The target is the putative RNA-binding protein YlxR (DUF448 family) from Nesterenkonia.

Target sequence: MVPVRTCIGCRREVAQDKAIRLALDVAQTADPAPPLVVADTARVLPGRGAWLHPQRECFETAIKRKAFNRAFRRTVDSRTLDLHDIIGTNG

Starting minibinder sequence: SEEEELMFEKIEIIEEIAPLNADLAERLARIDLEEMRRRGVSEETIRNFRRIVNRELEDVRAQ

All structures and effects on binding described here are computed estimates, and none has been tested experimentally.

E12D on the binder sends predicted binding far below that of the starting design, which remains the parent sequence. E12, in helix 1, forms salt bridges with target R65 and R70 and also lies against R70. With aspartate there, the model finds no reliable binding mode. The charge is unchanged but the side chain is a methylene shorter, so reach probably matters.

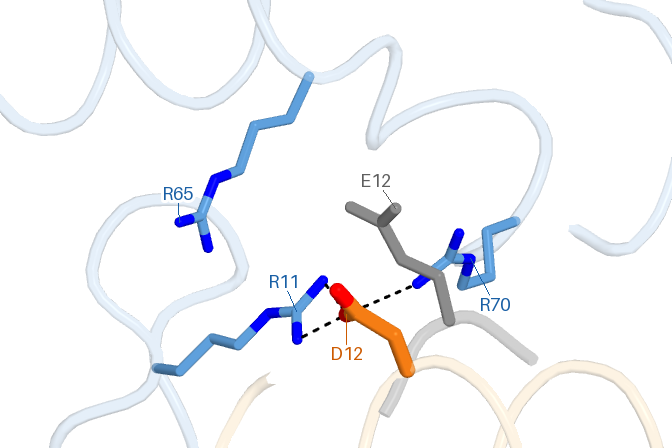
E12D near target R11, R65 and R70, with the old side chain in gray, the new one in orange and target residues in blue. Each close-up shows one of several predicted models, with close polar atoms joined by dashes; the text counts only contacts that most of the models share.

Predicted affinity for the R51Q variant drops sharply. From helix 3, binder R51 hydrogen bonds to target T6 and the backbone of target R11, and it rests on target E13 while pairing with its charge. The variant cannot be placed with confidence. Glutamine can still donate hydrogen bonds, but it likely lacks the length and charge to maintain this network.

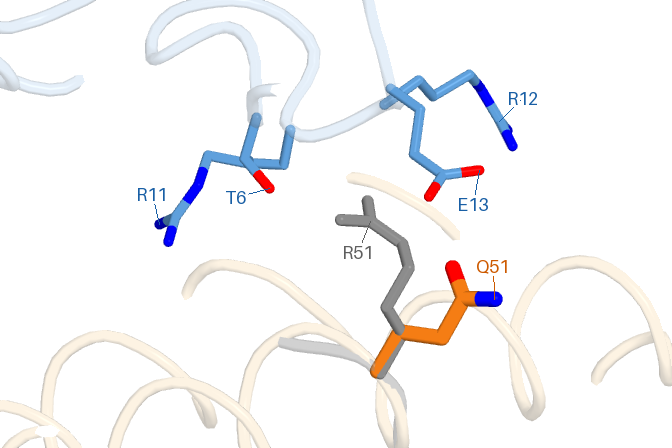
R51Q overlaid on the parent's pose, with target T6, R11, R12 and E13.

E16F likely makes a much poorer binder than the parent sequence in the model. E16, in helix 1, has no persistent contact with the target, yet phenylalanine there leaves the pose uncertain. The contacts don't explain this, although losing an acid near an arginine-rich surface could contribute.

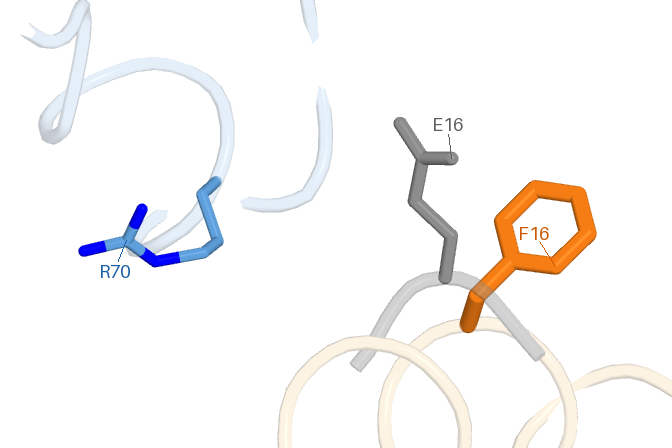
E16F, shown with target R70.

E16L also takes modeled binding far down. Leucine is smaller than phenylalanine and not aromatic, but the complex is again poorly defined, so the ring alone is unlikely to be the problem.

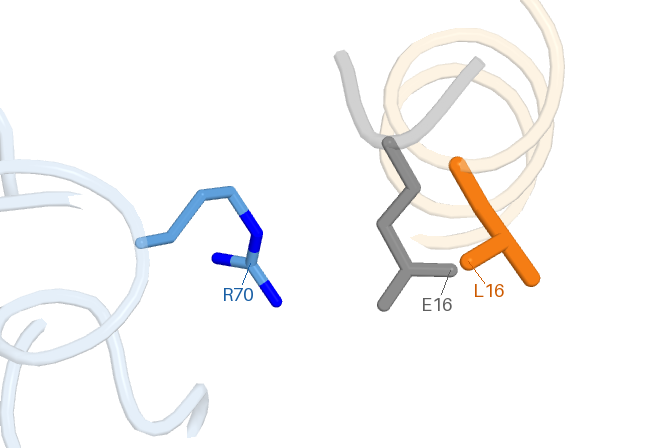
E16L, shown with target R70.

Predicted affinity for the E56Q variant falls steeply. Binder E56, in helix 3, makes a salt bridge with target R73. Glutamine keeps roughly the same shape without the charge, and no dependable pose emerges. That points to electrostatics, whether through this particular pair or the binder's overall charge.

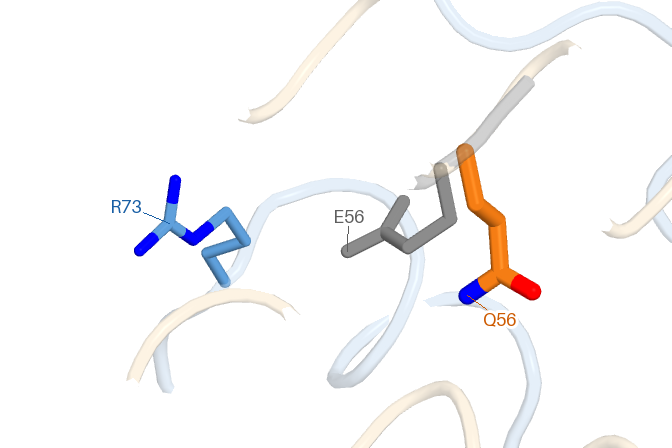
E56Q, shown with target R73.

With I52H, the design is expected to bind much more weakly than the parent sequence. Binder I52 in helix 3 sits against target R11, whereas the histidine variant has no clear placement. Arginine offers a nonpolar stem as well as a charged tip, and an aliphatic neighbor may fit it better than a polar ring.

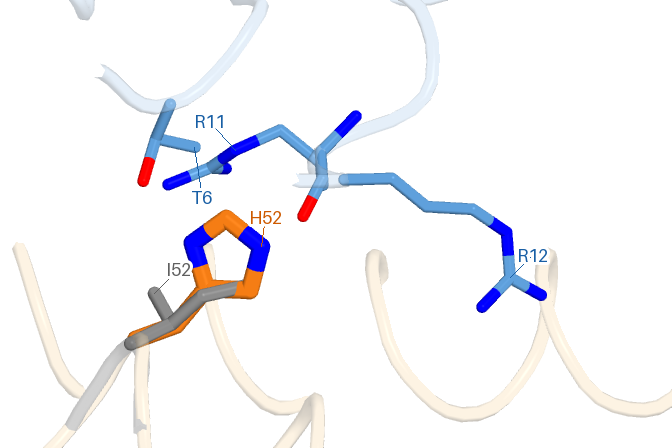
I52H superimposed on the parent's pose, with target T6, R11 and R12.

E44L on the binder lowers computed binding by a wide margin. E44, in helix 3, forms a salt bridge with target R12, which leucine cannot do, and the variant has no convincing fit to the target. A hydrophobic group is plausibly a poor match for this charged spot.

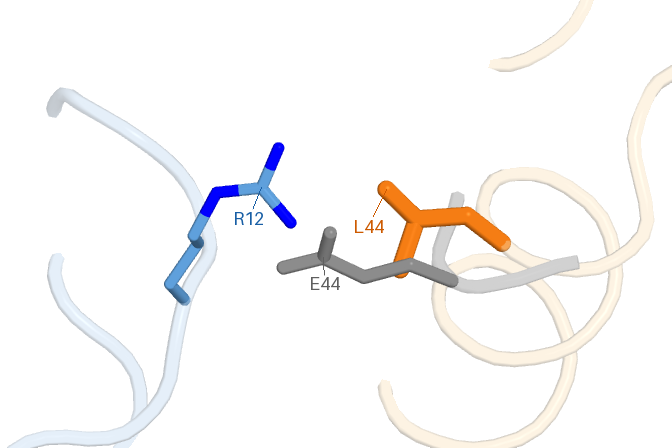
E44L, shown with target R12.

Predicted affinity for the E16I variant goes a long way down. The original glutamate has no lasting partner on the target, but isoleucine still leaves the complex unresolved. Three differently shaped hydrophobic residues behave alike here, which suggests that the position needs charge or polarity.

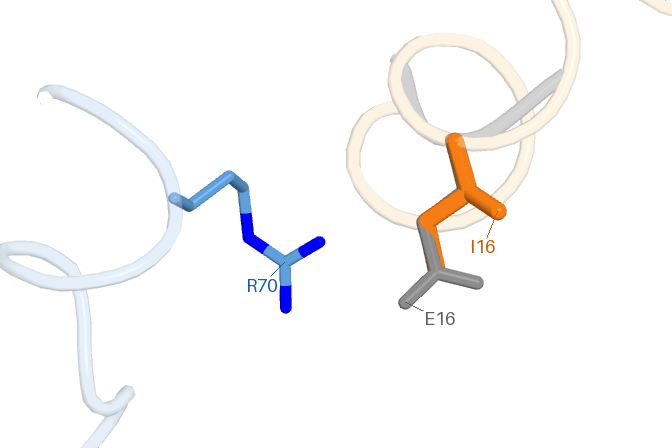
E16I overlaid on the parent's pose, with target R70.

E44D gives what is predicted to be a better binder, and it becomes the parent sequence. D44 only grazes target R12 where E44 makes a salt bridge, while over in helix 1, binder E5 gains a salt bridge to target R65. Read alongside E44L, this suggests that keeping an acid at position 44 matters more than tight pairing with R12. The shorter side chain may let the binder settle a little differently.

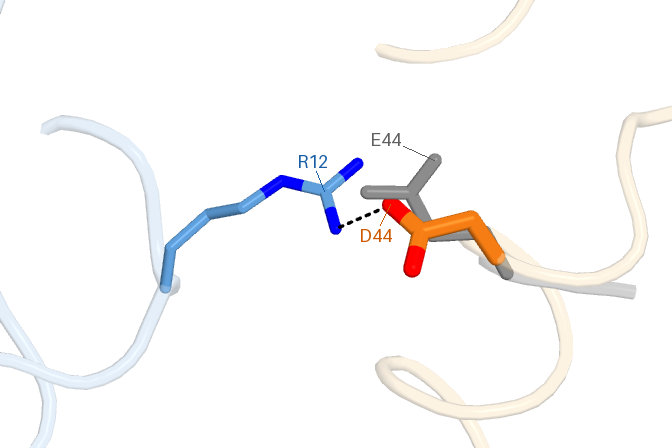
E44D, shown with target R12.

E12D, now on top of E44D, puts computed binding far below the parent sequence. Binder E12 still bridges target R65 and R70 in this background, and shortening it again leaves no trustworthy pose. The same glutamate-to-aspartate substitution can evidently help at one position and hurt at another, here probably because it takes the longer side chain to serve both arginines.

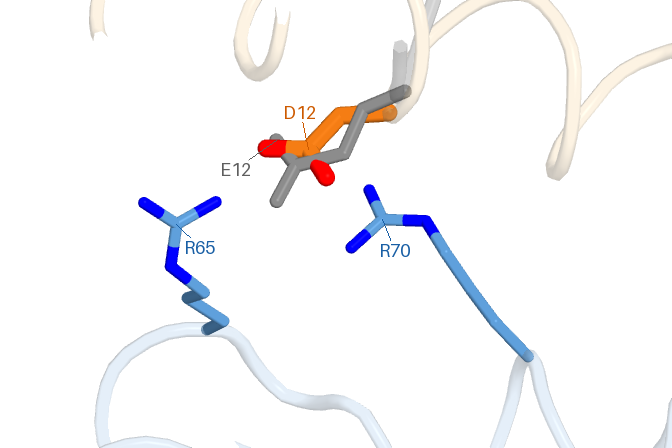
E12D, shown with target R65 and R70.

Predicted affinity for the I17A variant goes down. Neither isoleucine nor alanine at this helix 1 position touches the target consistently, so the interface offers no direct explanation. One possibility is that the larger side chain helps hold the binder's own helices in place.

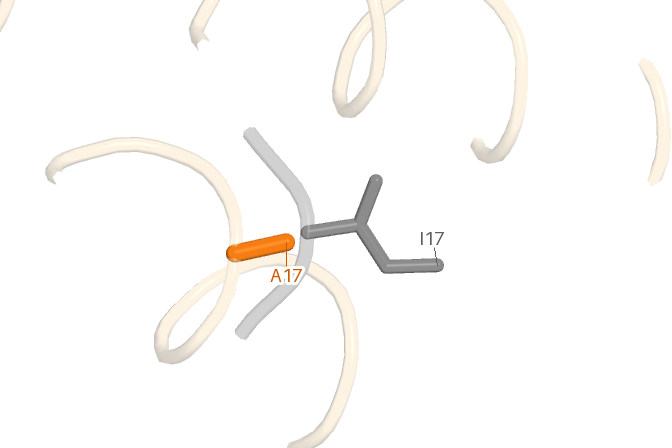
I17A, with no target residue near enough to be drawn.

I52K in the binder is expected to make it much poorer than the parent sequence. The packing of I52 against target R11 gives way to an uncertain binding mode. Lysine would bring a positive charge next to an arginine, and taken with I52H, the result argues for a nonpolar side chain here.

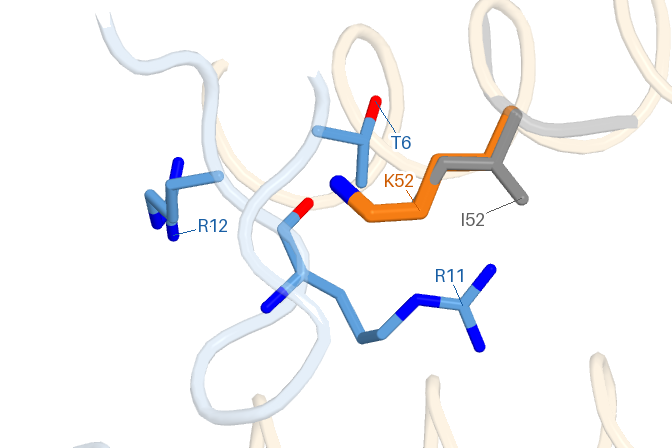
I52K superimposed on the parent's pose, with target T6, R11 and R12.

F8I leaves modeled binding about level with the parent sequence and is not carried forward. Binder F8, in helix 1, lies against target C10, R11, T61 and R65, and isoleucine keeps all of these except T61. Meanwhile, a salt bridge to target R65 passes from binder E5 to binder E9. The aromatic ring seems dispensable when another hydrophobic group covers the patch.

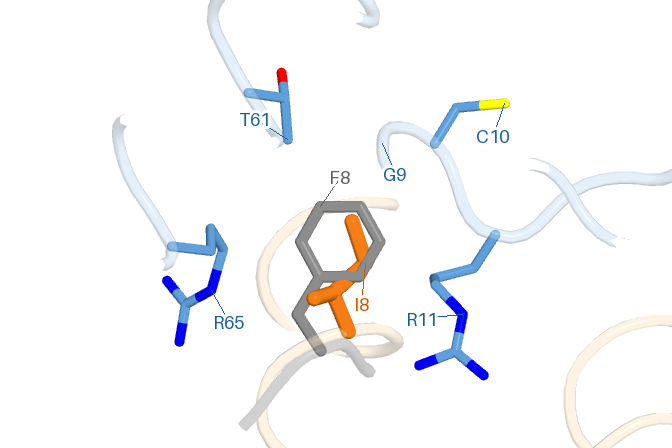
F8I, shown with target G9, C10, R11, T61 and R65.

Predicted affinity for the E15D variant plunges. Binder E15 reaches from helix 1 to form a salt bridge with target R11, and with aspartate the model cannot settle on a complex. As at position 12, the right charge on a shorter side chain appears to be insufficient.

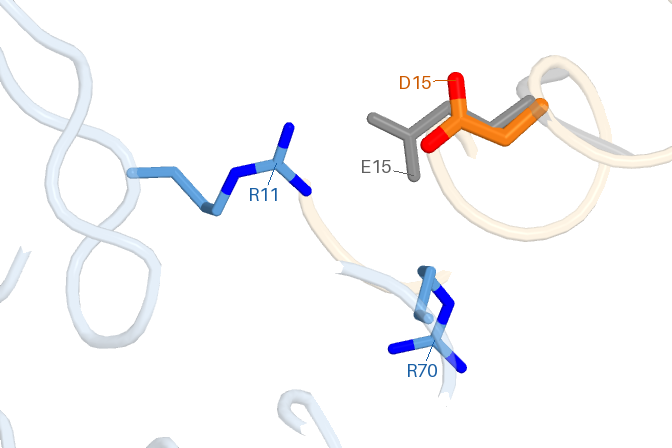
E15D overlaid on the parent's pose, with target R11 and R70.

E5Y makes for a much weaker predicted binder. E5, in helix 1, pairs with both K64 and R65 on the target, whereas tyrosine hardly meets either. Binder E9 picks up a salt bridge to R65, and binder F8 loses touch with target T61. The new bridge apparently cannot make up for removing an acid that engages two basic residues.

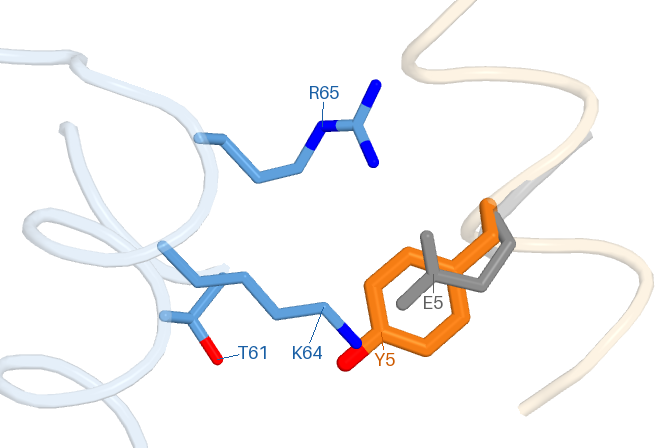
E5Y, shown with target T61, K64 and R65.

E9D on the binder raises computed binding, and the parent sequence becomes E9D+E44D. E9, in helix 1, only brushes target R65, but D9 forms a salt bridge with it, perhaps because the shorter side chain holds its carboxylate in a better position. The gain comes even though binder F8 loses its contact with target T61 and binder R55 ends up near the like-charged target R5.

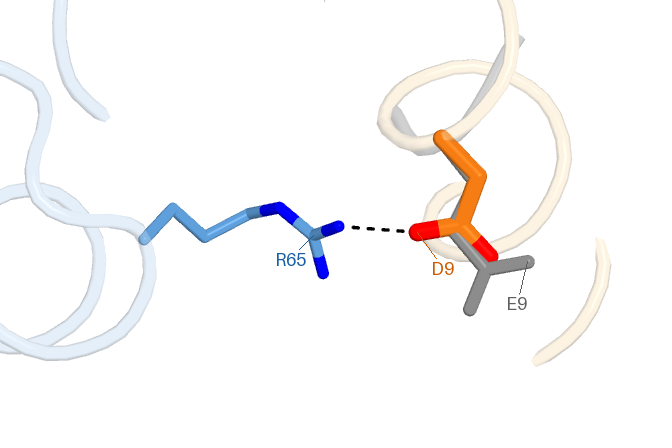
E9D, shown with target R65.

Predicted affinity for the E15I variant is far lower than for this new parent sequence. Isoleucine cannot replace the salt bridge from binder E15 to target R11, and the design has no reliable placement. Together with E15D, this implies that both charge and length count at this position.

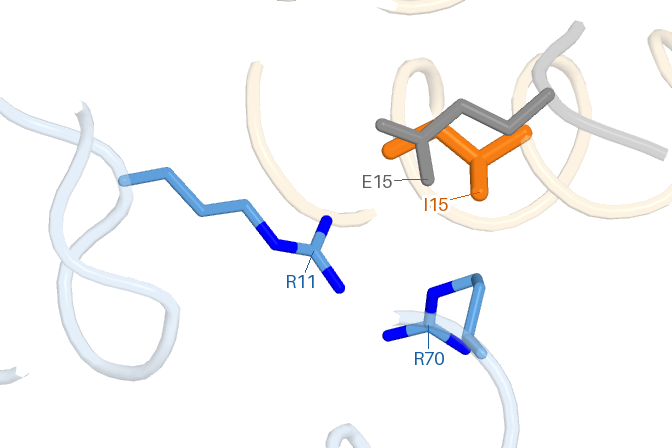
E15I, shown with target R11 and R70.

F8L yields a design expected to bind better, making F8L+E9D+E44D the parent sequence. Leucine stays against target R11 and R65 but gives up the phenylalanine's contact with C10. Elsewhere, binder I11 now rests on target R11, binder T45 hydrogen bonds to target R12, and binder R55 is no longer close to target R5. Two salt bridges present in the E9D+E44D model disappear: binder D44 to target R12, and binder E56 to target R73. Since F8I is neutral in the earlier background, leucine's particular shape may allow a better seating, though these contact shifts cannot be credited separately.

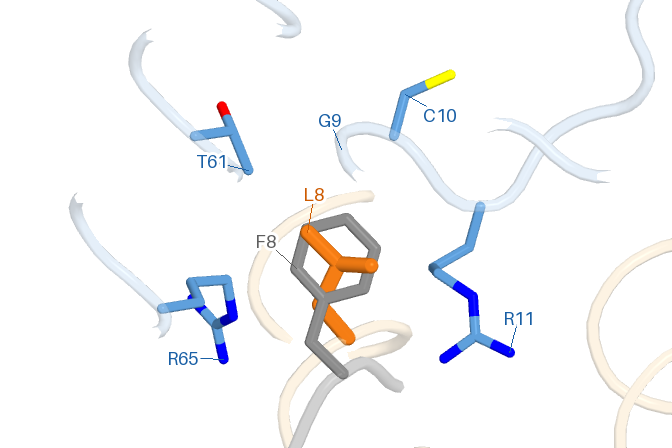
F8L, shown with target G9, C10, R11, T61 and R65.

E15I on the F8L+E9D+E44D background takes predicted binding far down. This time there is a pose to inspect: I15 leans on target R70 instead of pairing with target R11 as E15 does, and binder R51 loses its salt bridge to target E13. The new nonpolar contact seems a poor trade for those charge pairs.

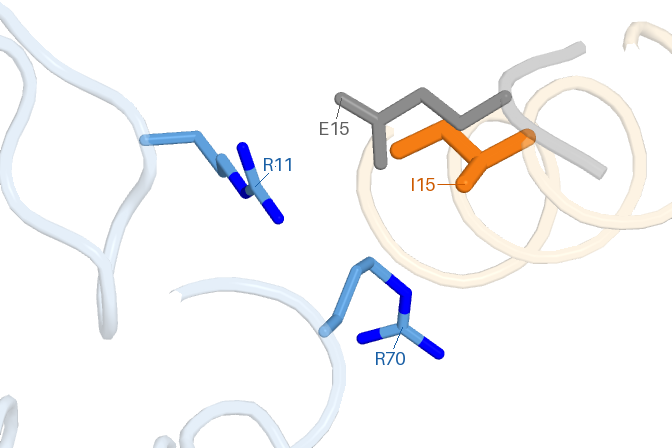
E15I in the F8L+E9D+E44D background, shown with target R11 and R70.

The best design overall is F8L+E9D+E44D, which has a confidently modeled interface and is predicted to bind far better than the starting design.

Final sequence: SEEEELMLDKIEIIEEIAPLNADLAERLARIDLEEMRRRGVSEDTIRNFRRIVNRELEDVRAQ

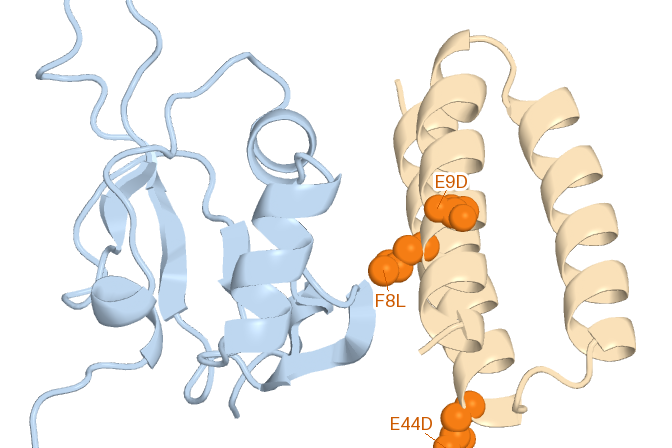
The whole final complex, with the target in pale blue, the binder in pale orange and the side chains of F8L+E9D+E44D as orange spheres.

The predictions favor a binder that meets this target's basic surface with well-placed acids on helix 1: E5 for target K64 and R65, D9 for R65, E12 for R65 and R70, and E15 for R11. Length is a separate choice at each site, with glutamate preferred at binder positions 12 and 15 and aspartate at 9 and 44. Around target R11, the models favor aliphatic packing from binder L8, I11 and I52. Helix 3 supplies the hydrogen bonds, with binder T45 reaching target R12, binder N48 and R51 holding the backbone of target R11, and R51 also engaging target T6 and E13.

On the same predictions, the things to avoid in the binder are hydrophobic or aromatic replacements for the acids at 5, 15, 16 and 44, a polar or basic residue at 52, and glutamine in place of R51. E16, I17 and E56 are worth keeping too: none has a steady target contact in the final model, yet every substitution tried at those positions lowers predicted binding.